The target is a DUF1801 domain-containing protein from Pseudomonadota.

Target sequence: MSGVVIVDNGEYDDIKDNMKAELVHRAKSILPGGEIVEMVVWRLPRPVAGSSHPYKYRLFFGRDGKRIVGFDNERGKGDHCHLDGKEYPYRFTSVNELMADFLAEVRKRMPT

Starting minibinder: MKKKYKLNIKAKKSGKVLELEISVGENAKEYDSIEEIKKDFNKQIKELEKDANEPELKQIELMKEMFEYSIKQLQ

Backbone model:
């Protein structure tokens, strides 16, 4: 059981062909203050259904079990984000821009 | 009352993948101040920057931004 790690993030458990994903980026912050920031990006051998790009991702900012900002692309739903409980389409351009866009939305909602 | 910080801070590259973890738990290091936390993080970041290409440098900037947001939770 060595070598390529198979993604088991739930969203690809339904992929019967045992698709191999390659990790691209991972970051997380889980501190006692109750806020969670997590970013995971994978590259698939072929584009996610309904998409022109090969990246699968889940970016999450939340507190007290509630998602405040989310960016994800579930199979068949395309790229989208969740801001304060509302869902919007998202135009994916690159992994770095995705992460920057996510962190910008998080910054707007962090206390100052 | 003095405040101590117990954190696991890892900024590393595994293969081609840049990773950041900021968490609590076992193997956490104890820090006496936010400044000590920043010094440790910056030391790890400098190691990553040594051989980073331009896309990786952008990722490292985003990791620094995420770190700053996380540290605000401690203050």
């Amino acid at each position: 059981m060595s070598g390529v790690v198979i993604v088991d993030n739930g969203e690809y458990d339904d992929i019967k062909d045992n698709m191999k994903a390659e990790l691209v980026h991972r970051a997380k912050s889980i501190l006692p203050g109750g806020e969670i920031v997590e970013m995971v990006v994978w590259r698939l051998p072929r584009p996610v259904a309904g998409s022109s790009h090969p990246y699968k991702y889940r970016l999450f900012f939340g507190r007290d079990g509630k998602r405040i900002v989310g960016f994800d692309n579930e199979r068949g739903k395309g790229d989208h984000c969740h801001l304060d409980g509302k869902e919007y389409p998202y135009r994916f351009t690159s992994v770095n821009e995705l992460m920057a866009d996510f962190l910008a939305e998080v910054r707007k909602r962090m206390p100052t | 009352m003095k405040k101590k910080y117990k954190l696991n801070i890892k900024a590393k590259k595994s293969g081609k993948v840049l990773e950041l973890e900021i968490s609590v738990g076992e193997n956490a290091k104890e820090y006496d101040s936010i400044e000590e936390i920043k010094k440790d993080f910056n030391k790890q970041i400098k190691e990553l920057e040594k051989d980073a290409n331009e896309p990786e440098l952008k990722q490292i900037e985003l990791m620094k931004e995420m770190f700053e947001y996380s540290i605000k939770q401690l203050q």

All structures and binding outcomes here are computational predictions, and none has been measured.

The first mutant carries E21L, in the binder's second strand, where Glu21 rests against target Lys28. In simulations, it is predicted to bind less favorably than the incumbent, the best design so far, which stays in place unless beaten. Leucine still reaches Lys28, but giving up a negative charge beside a lysine may be costly.

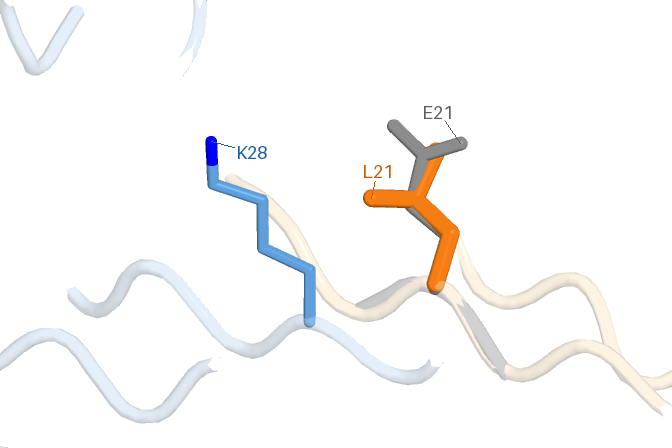
E21L beside target Lys28, with the old side chain gray, the new one orange and target residues blue. In every panel, a dashed line is a polar contact in that particular model; the text counts only contacts that most of the models share.

V17L and V24F enlarge two valines on that strand, the first touching target Leu23 and Val24, the second target Pro32. Here's the predicted takeaway: binding deteriorates. The new side chains add contacts with target His25, Ile30 and Leu31, but binder Ile22 and Leu74 lose Leu31. The bulk may displace existing packing.

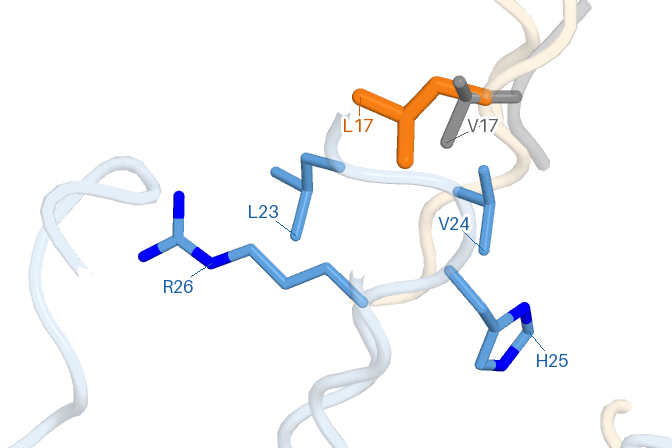
V17L with target Leu23, Val24, His25 and Arg26.

E19R reverses the charge of a strand residue that grazes target Leu23 and Arg26. Once it is introduced, the binder is predicted to be weaker. The arginine finds no lasting partner, and a positive charge probably sits poorly near Arg26.

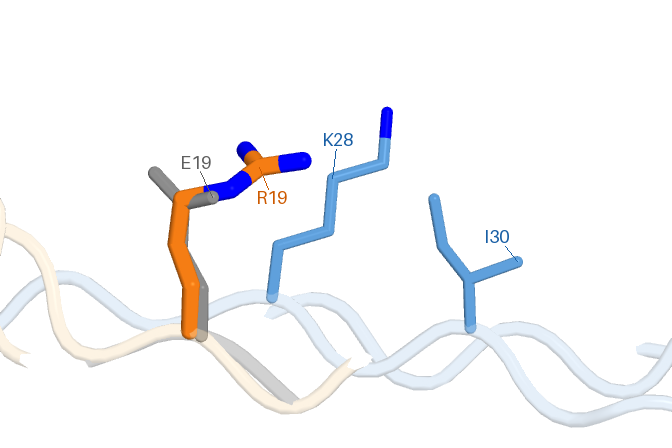
E19R with target Lys28 and Ile30, the old binder overlaid on the new pose.

L20F comes paired with L74A. Binder Leu20 makes backbone hydrogen bonds with target Arg26 and Lys28 and leans on Ala27, while Leu74, in the second helix, touches target Leu31. The modelled mutant is expected to bind less favorably than the incumbent. The pose changes: Ala74 is disengaged, and Phe20 pairs with target Lys28 and Ile30, as Ile22 did before. The strand seems to have slipped by two residues, and either mutation could be responsible.

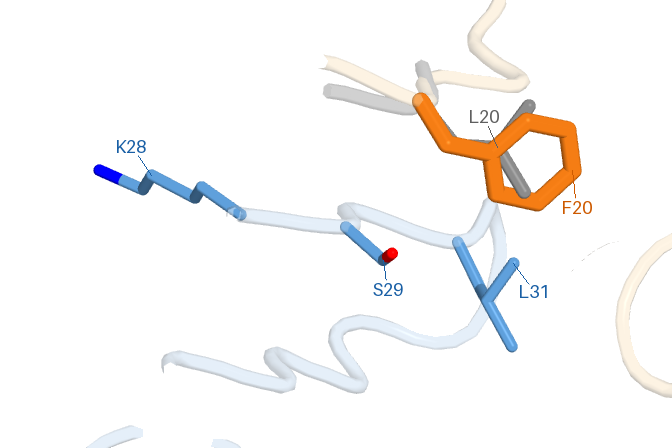
L20F with target Lys28, Ser29 and Leu31, the old binder overlaid on the new pose.

L18I alters a strand residue whose backbone hydrogen-bonds to target His25. The computed takeaway is that binding deteriorates. Isoleucine keeps that bond and adds a backbone bond to target Arg26, while binder Ile22 and Leu74 lose target Leu31. The local contacts don't explain the decline.

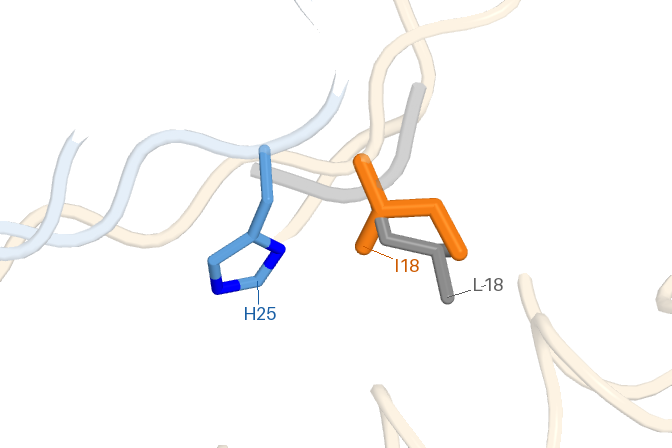
L18I beside target His25.

Y69I, in the second helix, replaces a tyrosine that hydrogen-bonds to target Arg107 and lies against it and Met110. With this mutation, the design becomes a tighter binder in the prediction, and the new incumbent. Ile69 gives up the hydrogen bond but touches target Leu103, Val106, Arg107 and Met110. A compact hydrocarbon side chain apparently suits this largely greasy stretch of the target's helix.

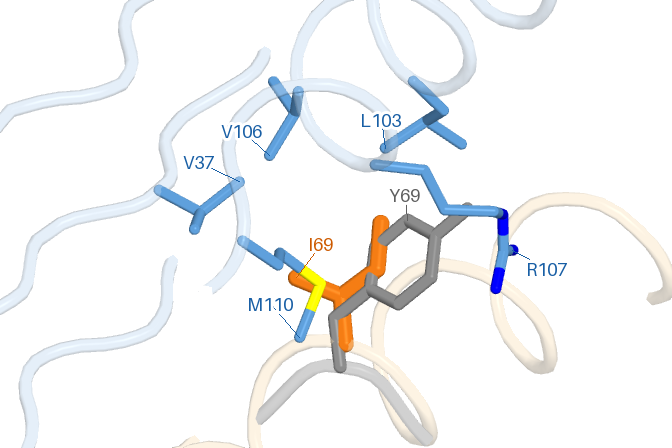
Y69I with target Val37, Leu103, Val106, Arg107 and Met110.

E21K and S23P change strand residues that only brush target Lys28 and Ile30, respectively. In simulations of the complex, this mutant is predicted to bind far less favorably than the incumbent. Pro23 makes no sustained contact, and binder Leu20 loses target Ala27. Both mutations are plausible culprits: Lys21 puts like charges together, and proline lacks the backbone NH that strands use for pairing.

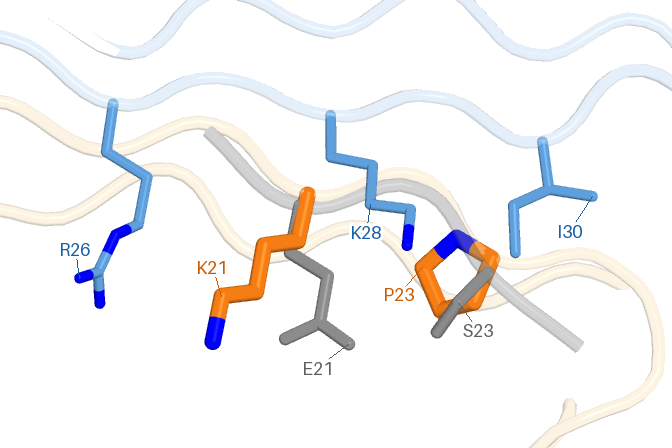
E21K and S23P with target Arg26, Lys28 and Ile30.

V24A and L62V shrink two side chains. Binder Val24 touches target Pro32, and Leu62, in the second helix, nestles among target Asn96, Met99, Ala100 and Leu103. Here's what the prediction says: binding deteriorates. Ala24 keeps Pro32 and gains a backbone bond to target Ile30, but Val62 reaches only target Met39 and Met99. Valine may be too short for this site, though its effect isn't isolated.

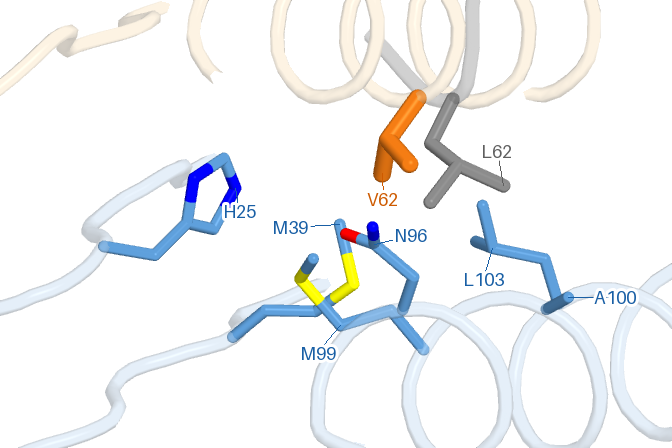
L62V with target His25, Met39, Asn96, Met99, Ala100 and Leu103.

Next come I22T and L74W. Binder Ile22 pairs its backbone with target Lys28 and Ile30 and touches Ser29, while Leu74 meets target Leu31. Once both are in, the design is predicted to be a far weaker binder. Thr22 keeps the pairing and hydrogen-bonds to Ser29, while Trp74 shifts to target Pro32, which binder Val24 loses. Binder Lys72 also ends up near the like-charged target Arg107. Lost hydrophobic surface at 22, crowding at 74, or both may be to blame.

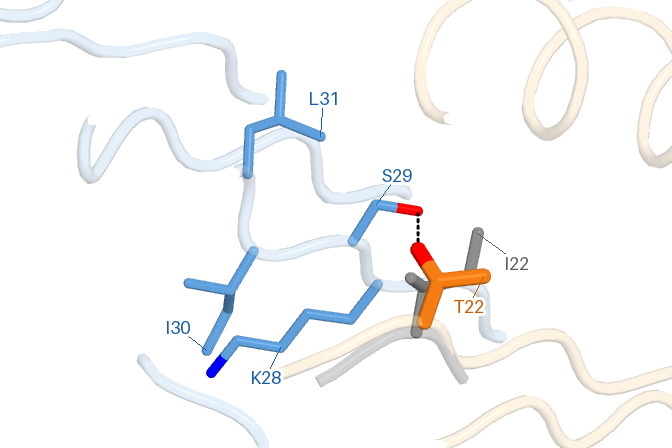
I22T with target Lys28, Ser29, Ile30 and Leu31.

L18S joins a repeat of E19R. Binder Leu18 now only skims target His25 and Arg26, and Glu19 skims target Leu23 and Arg26. The simulated mutant is expected to bind far less favorably than the incumbent. Both new residues make only faint contact, and binder Glu65 loses its salt bridge to target Arg107. Charge repulsion is again a suspect, perhaps compounded by serine's weaker preference for strands.

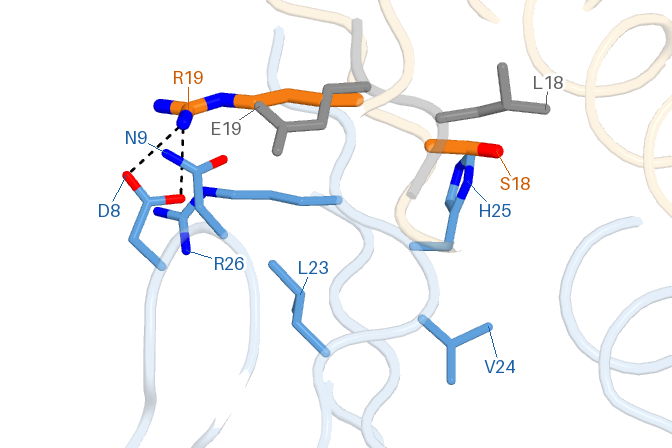
L18S and E19R with target Asp8, Asn9 and Leu23 through Arg26.

E65F replaces the helix glutamate that forms the salt bridge with target Arg107. The predicted takeaway: binding holds about steady, and the incumbent stays. Phe65 lies against target Leu103, Ala104 and Arg107, while binder Met66 loses target Met39 and Ile69 loses target Val106. The new packing seems roughly to offset the losses.

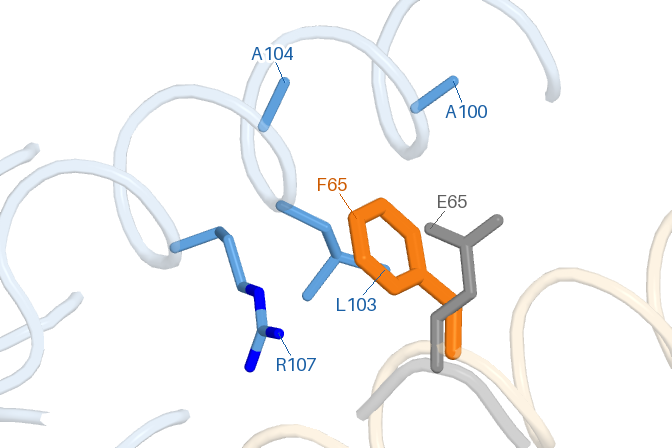
E65F with target Ala100, Leu103, Ala104 and Arg107.

L18I returns alongside Q59A. Binder Leu18 is in slight contact with target His25 and Arg26, and Gln59, in the second helix, hydrogen-bonds to His25. Once the pair is introduced, the binder is expected to be tighter, and both mutations join the incumbent. Ile18 rests on His25 and forms backbone bonds with target Val24 and Arg26, while Ala59 hardly meets the target. Removing glutamine may let the strand settle around His25. Since L18I alone lost ground before Y69I was present, the gain could reflect Q59A, the combination or the new background.

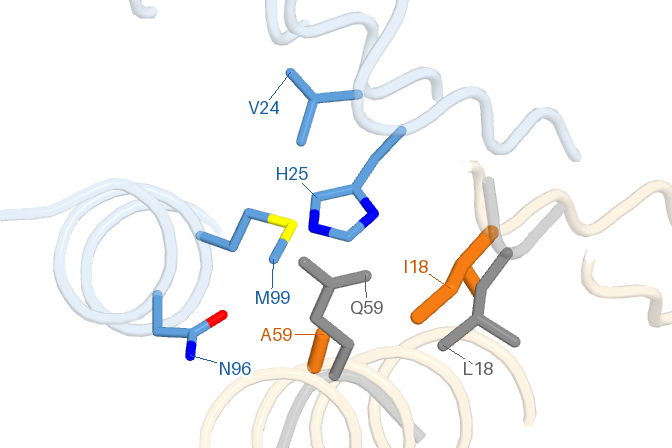
L18I and Q59A with target Val24, His25, Asn96 and Met99.

E65F is tried on this incumbent too, where Glu65 still forms its salt bridge with target Arg107. In simulations, the mutant is predicted to bind less favorably. Phe65 touches target Leu103 and Arg107 but not Ala104, and binder Leu62 loses Leu103. The ring may compete with its neighbors, making it at best an even trade for the salt bridge.

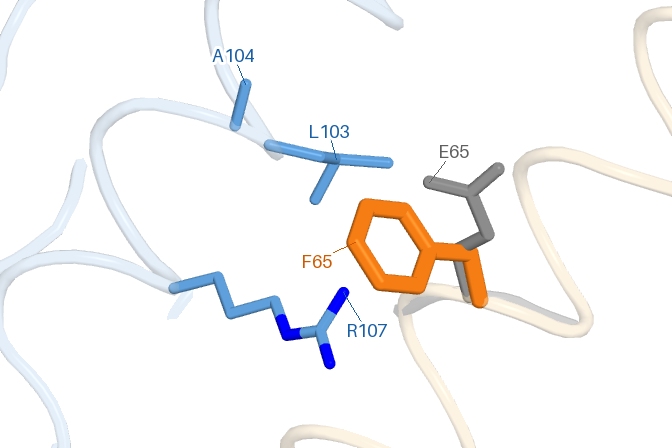
E65F with target Leu103, Ala104 and Arg107.

E19D and K58R both conserve charge. Binder Glu19 now forms a salt bridge with target Arg26, and Lys58, in the second helix, touches target Asn96. Here's the modelled result: binding deteriorates. Arg58 keeps its contact, and Asp19 touches Arg26 without the salt bridge. Aspartate's shorter reach is a likely reason, though K58R may contribute.

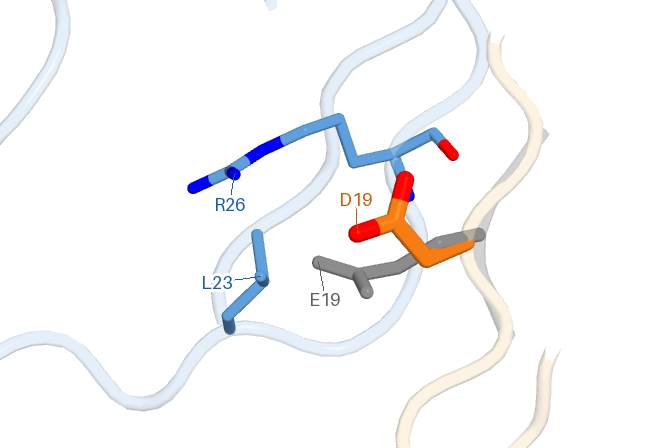
E19D with target Leu23 and Arg26.

Q73S shortens a residue near the binder's C-terminus that contacts target Leu31 and Glu35. With serine in place, the design is expected to become a weaker binder. Ser73 only grazes target Leu31 and Met110, and binder Ile22 and Leu74 also lose Leu31. Glutamine's length probably helps hold this cluster together.

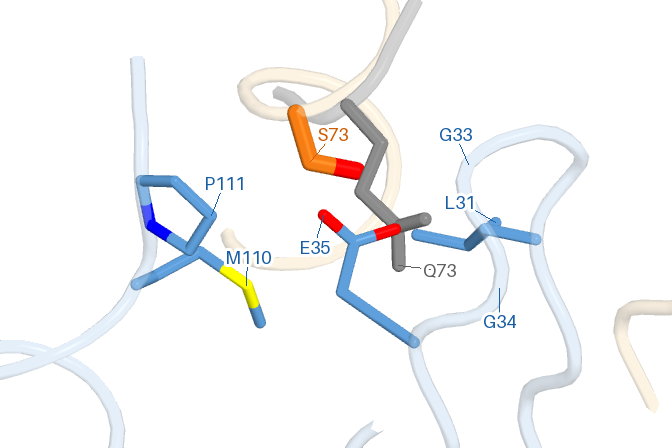
Q73S with target Leu31, Gly33, Gly34, Glu35, Met110 and Pro111.

V17G and I22F both fall on the strand. Binder Val17 touches target Leu23, while Ile22 pairs with target Lys28 and Ile30 and contacts Ser29 and Leu31. The simulated mutant is predicted to bind more favorably and becomes the incumbent. Phe22 retains those contacts, and backbone bonds appear from Gly17 to target Val24 and from binder Val24 to target Ile30. Glycine's flexibility and the ring's larger surface may help the strands pair more fully, but neither mutation is tested alone.

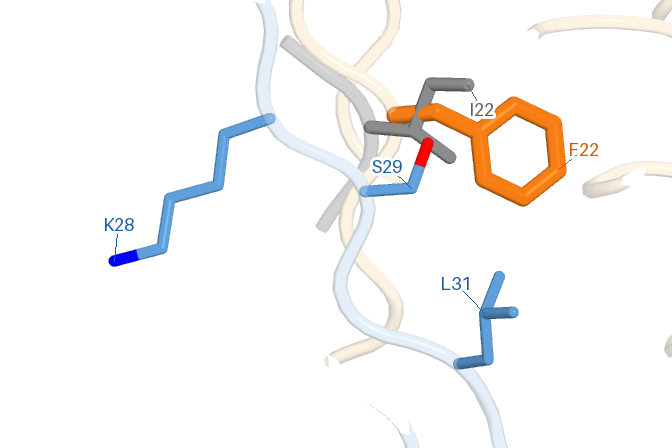
I22F with target Lys28, Ser29 and Leu31.

K16S changes a loop lysine, just before the strand, that lies against target Glu22. The computed takeaway is that binding holds about steady, so Lys16 stays. Serine only brushes target Glu22, Leu23 and Val24, suggesting that the lysine's contact contributes little.

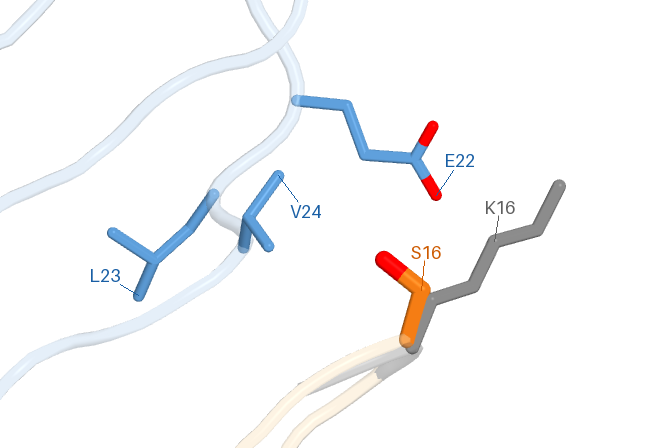
K16S with target Glu22, Leu23 and Val24.

L20M swaps the leucine that pairs with target Arg26 and Lys28 and touches Ala27. Once it is introduced, the binder is predicted to be neither tighter nor weaker, and the incumbent stands. Methionine preserves all those contacts, probably because it is similarly sized and hydrophobic.

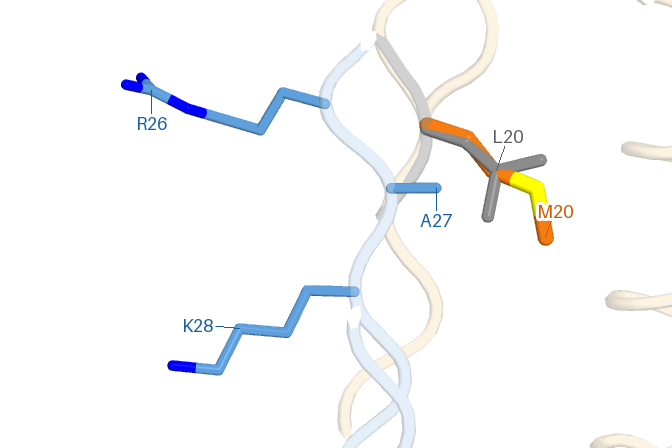
L20M with target Arg26, Ala27 and Lys28.

The best design carries V17G, L18I, I22F, Q59A and Y69I, and is predicted to bind far more favorably than the start, with a confidently modelled interface.

Final sequence: MKKKYKLNIKAKKSGKGIELEFSVGENAKEYDSIEEIKKDFNKQIKELEKDANEPELKAIELMKEMFEISIKQLQ

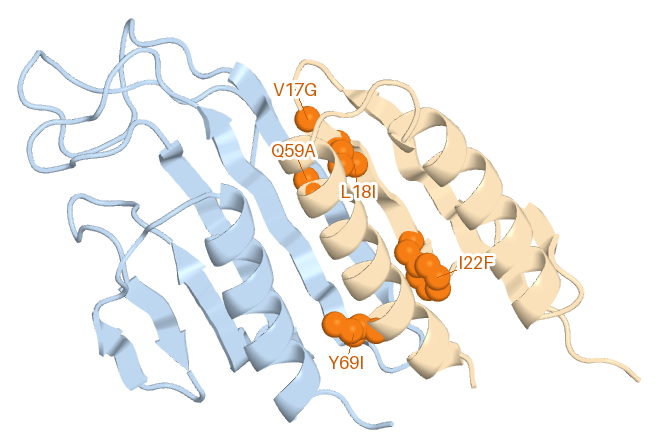
The final complex, with the target pale blue, the binder pale orange and side chains that differ from the start as orange spheres.

For this target, the predictions favor a strand that pairs with target Val24, Arg26, Lys28 and Ile30 through the backbones of binder positions 17, 18, 20, 22 and 24. They favor leucine or methionine at binder position 20, a sizable hydrophobe at 22, and glutamates at 19 and 21, facing target Arg26 and Lys28. Gly17 with Phe22, and Ile18 with Ala59, are supported only as pairs.

The binder's helix supplies a hydrophobic face: Leu62, Met63, Met66 and Ile69 together cover target Ala27, Met39, Met99, Leu103 and Met110. Around it, the models favor keeping Glu65 opposite target Arg107 and the long Gln73 beside target Leu31.

They disfavor positive charge at binder positions 19 and 21, and shortening residue 73. On the evidence of double mutants alone, also be wary of proline in the strand, small polar residues at 18 or 22, a shorter side chain at 62, and aromatic bulk at 20, 24 or 74.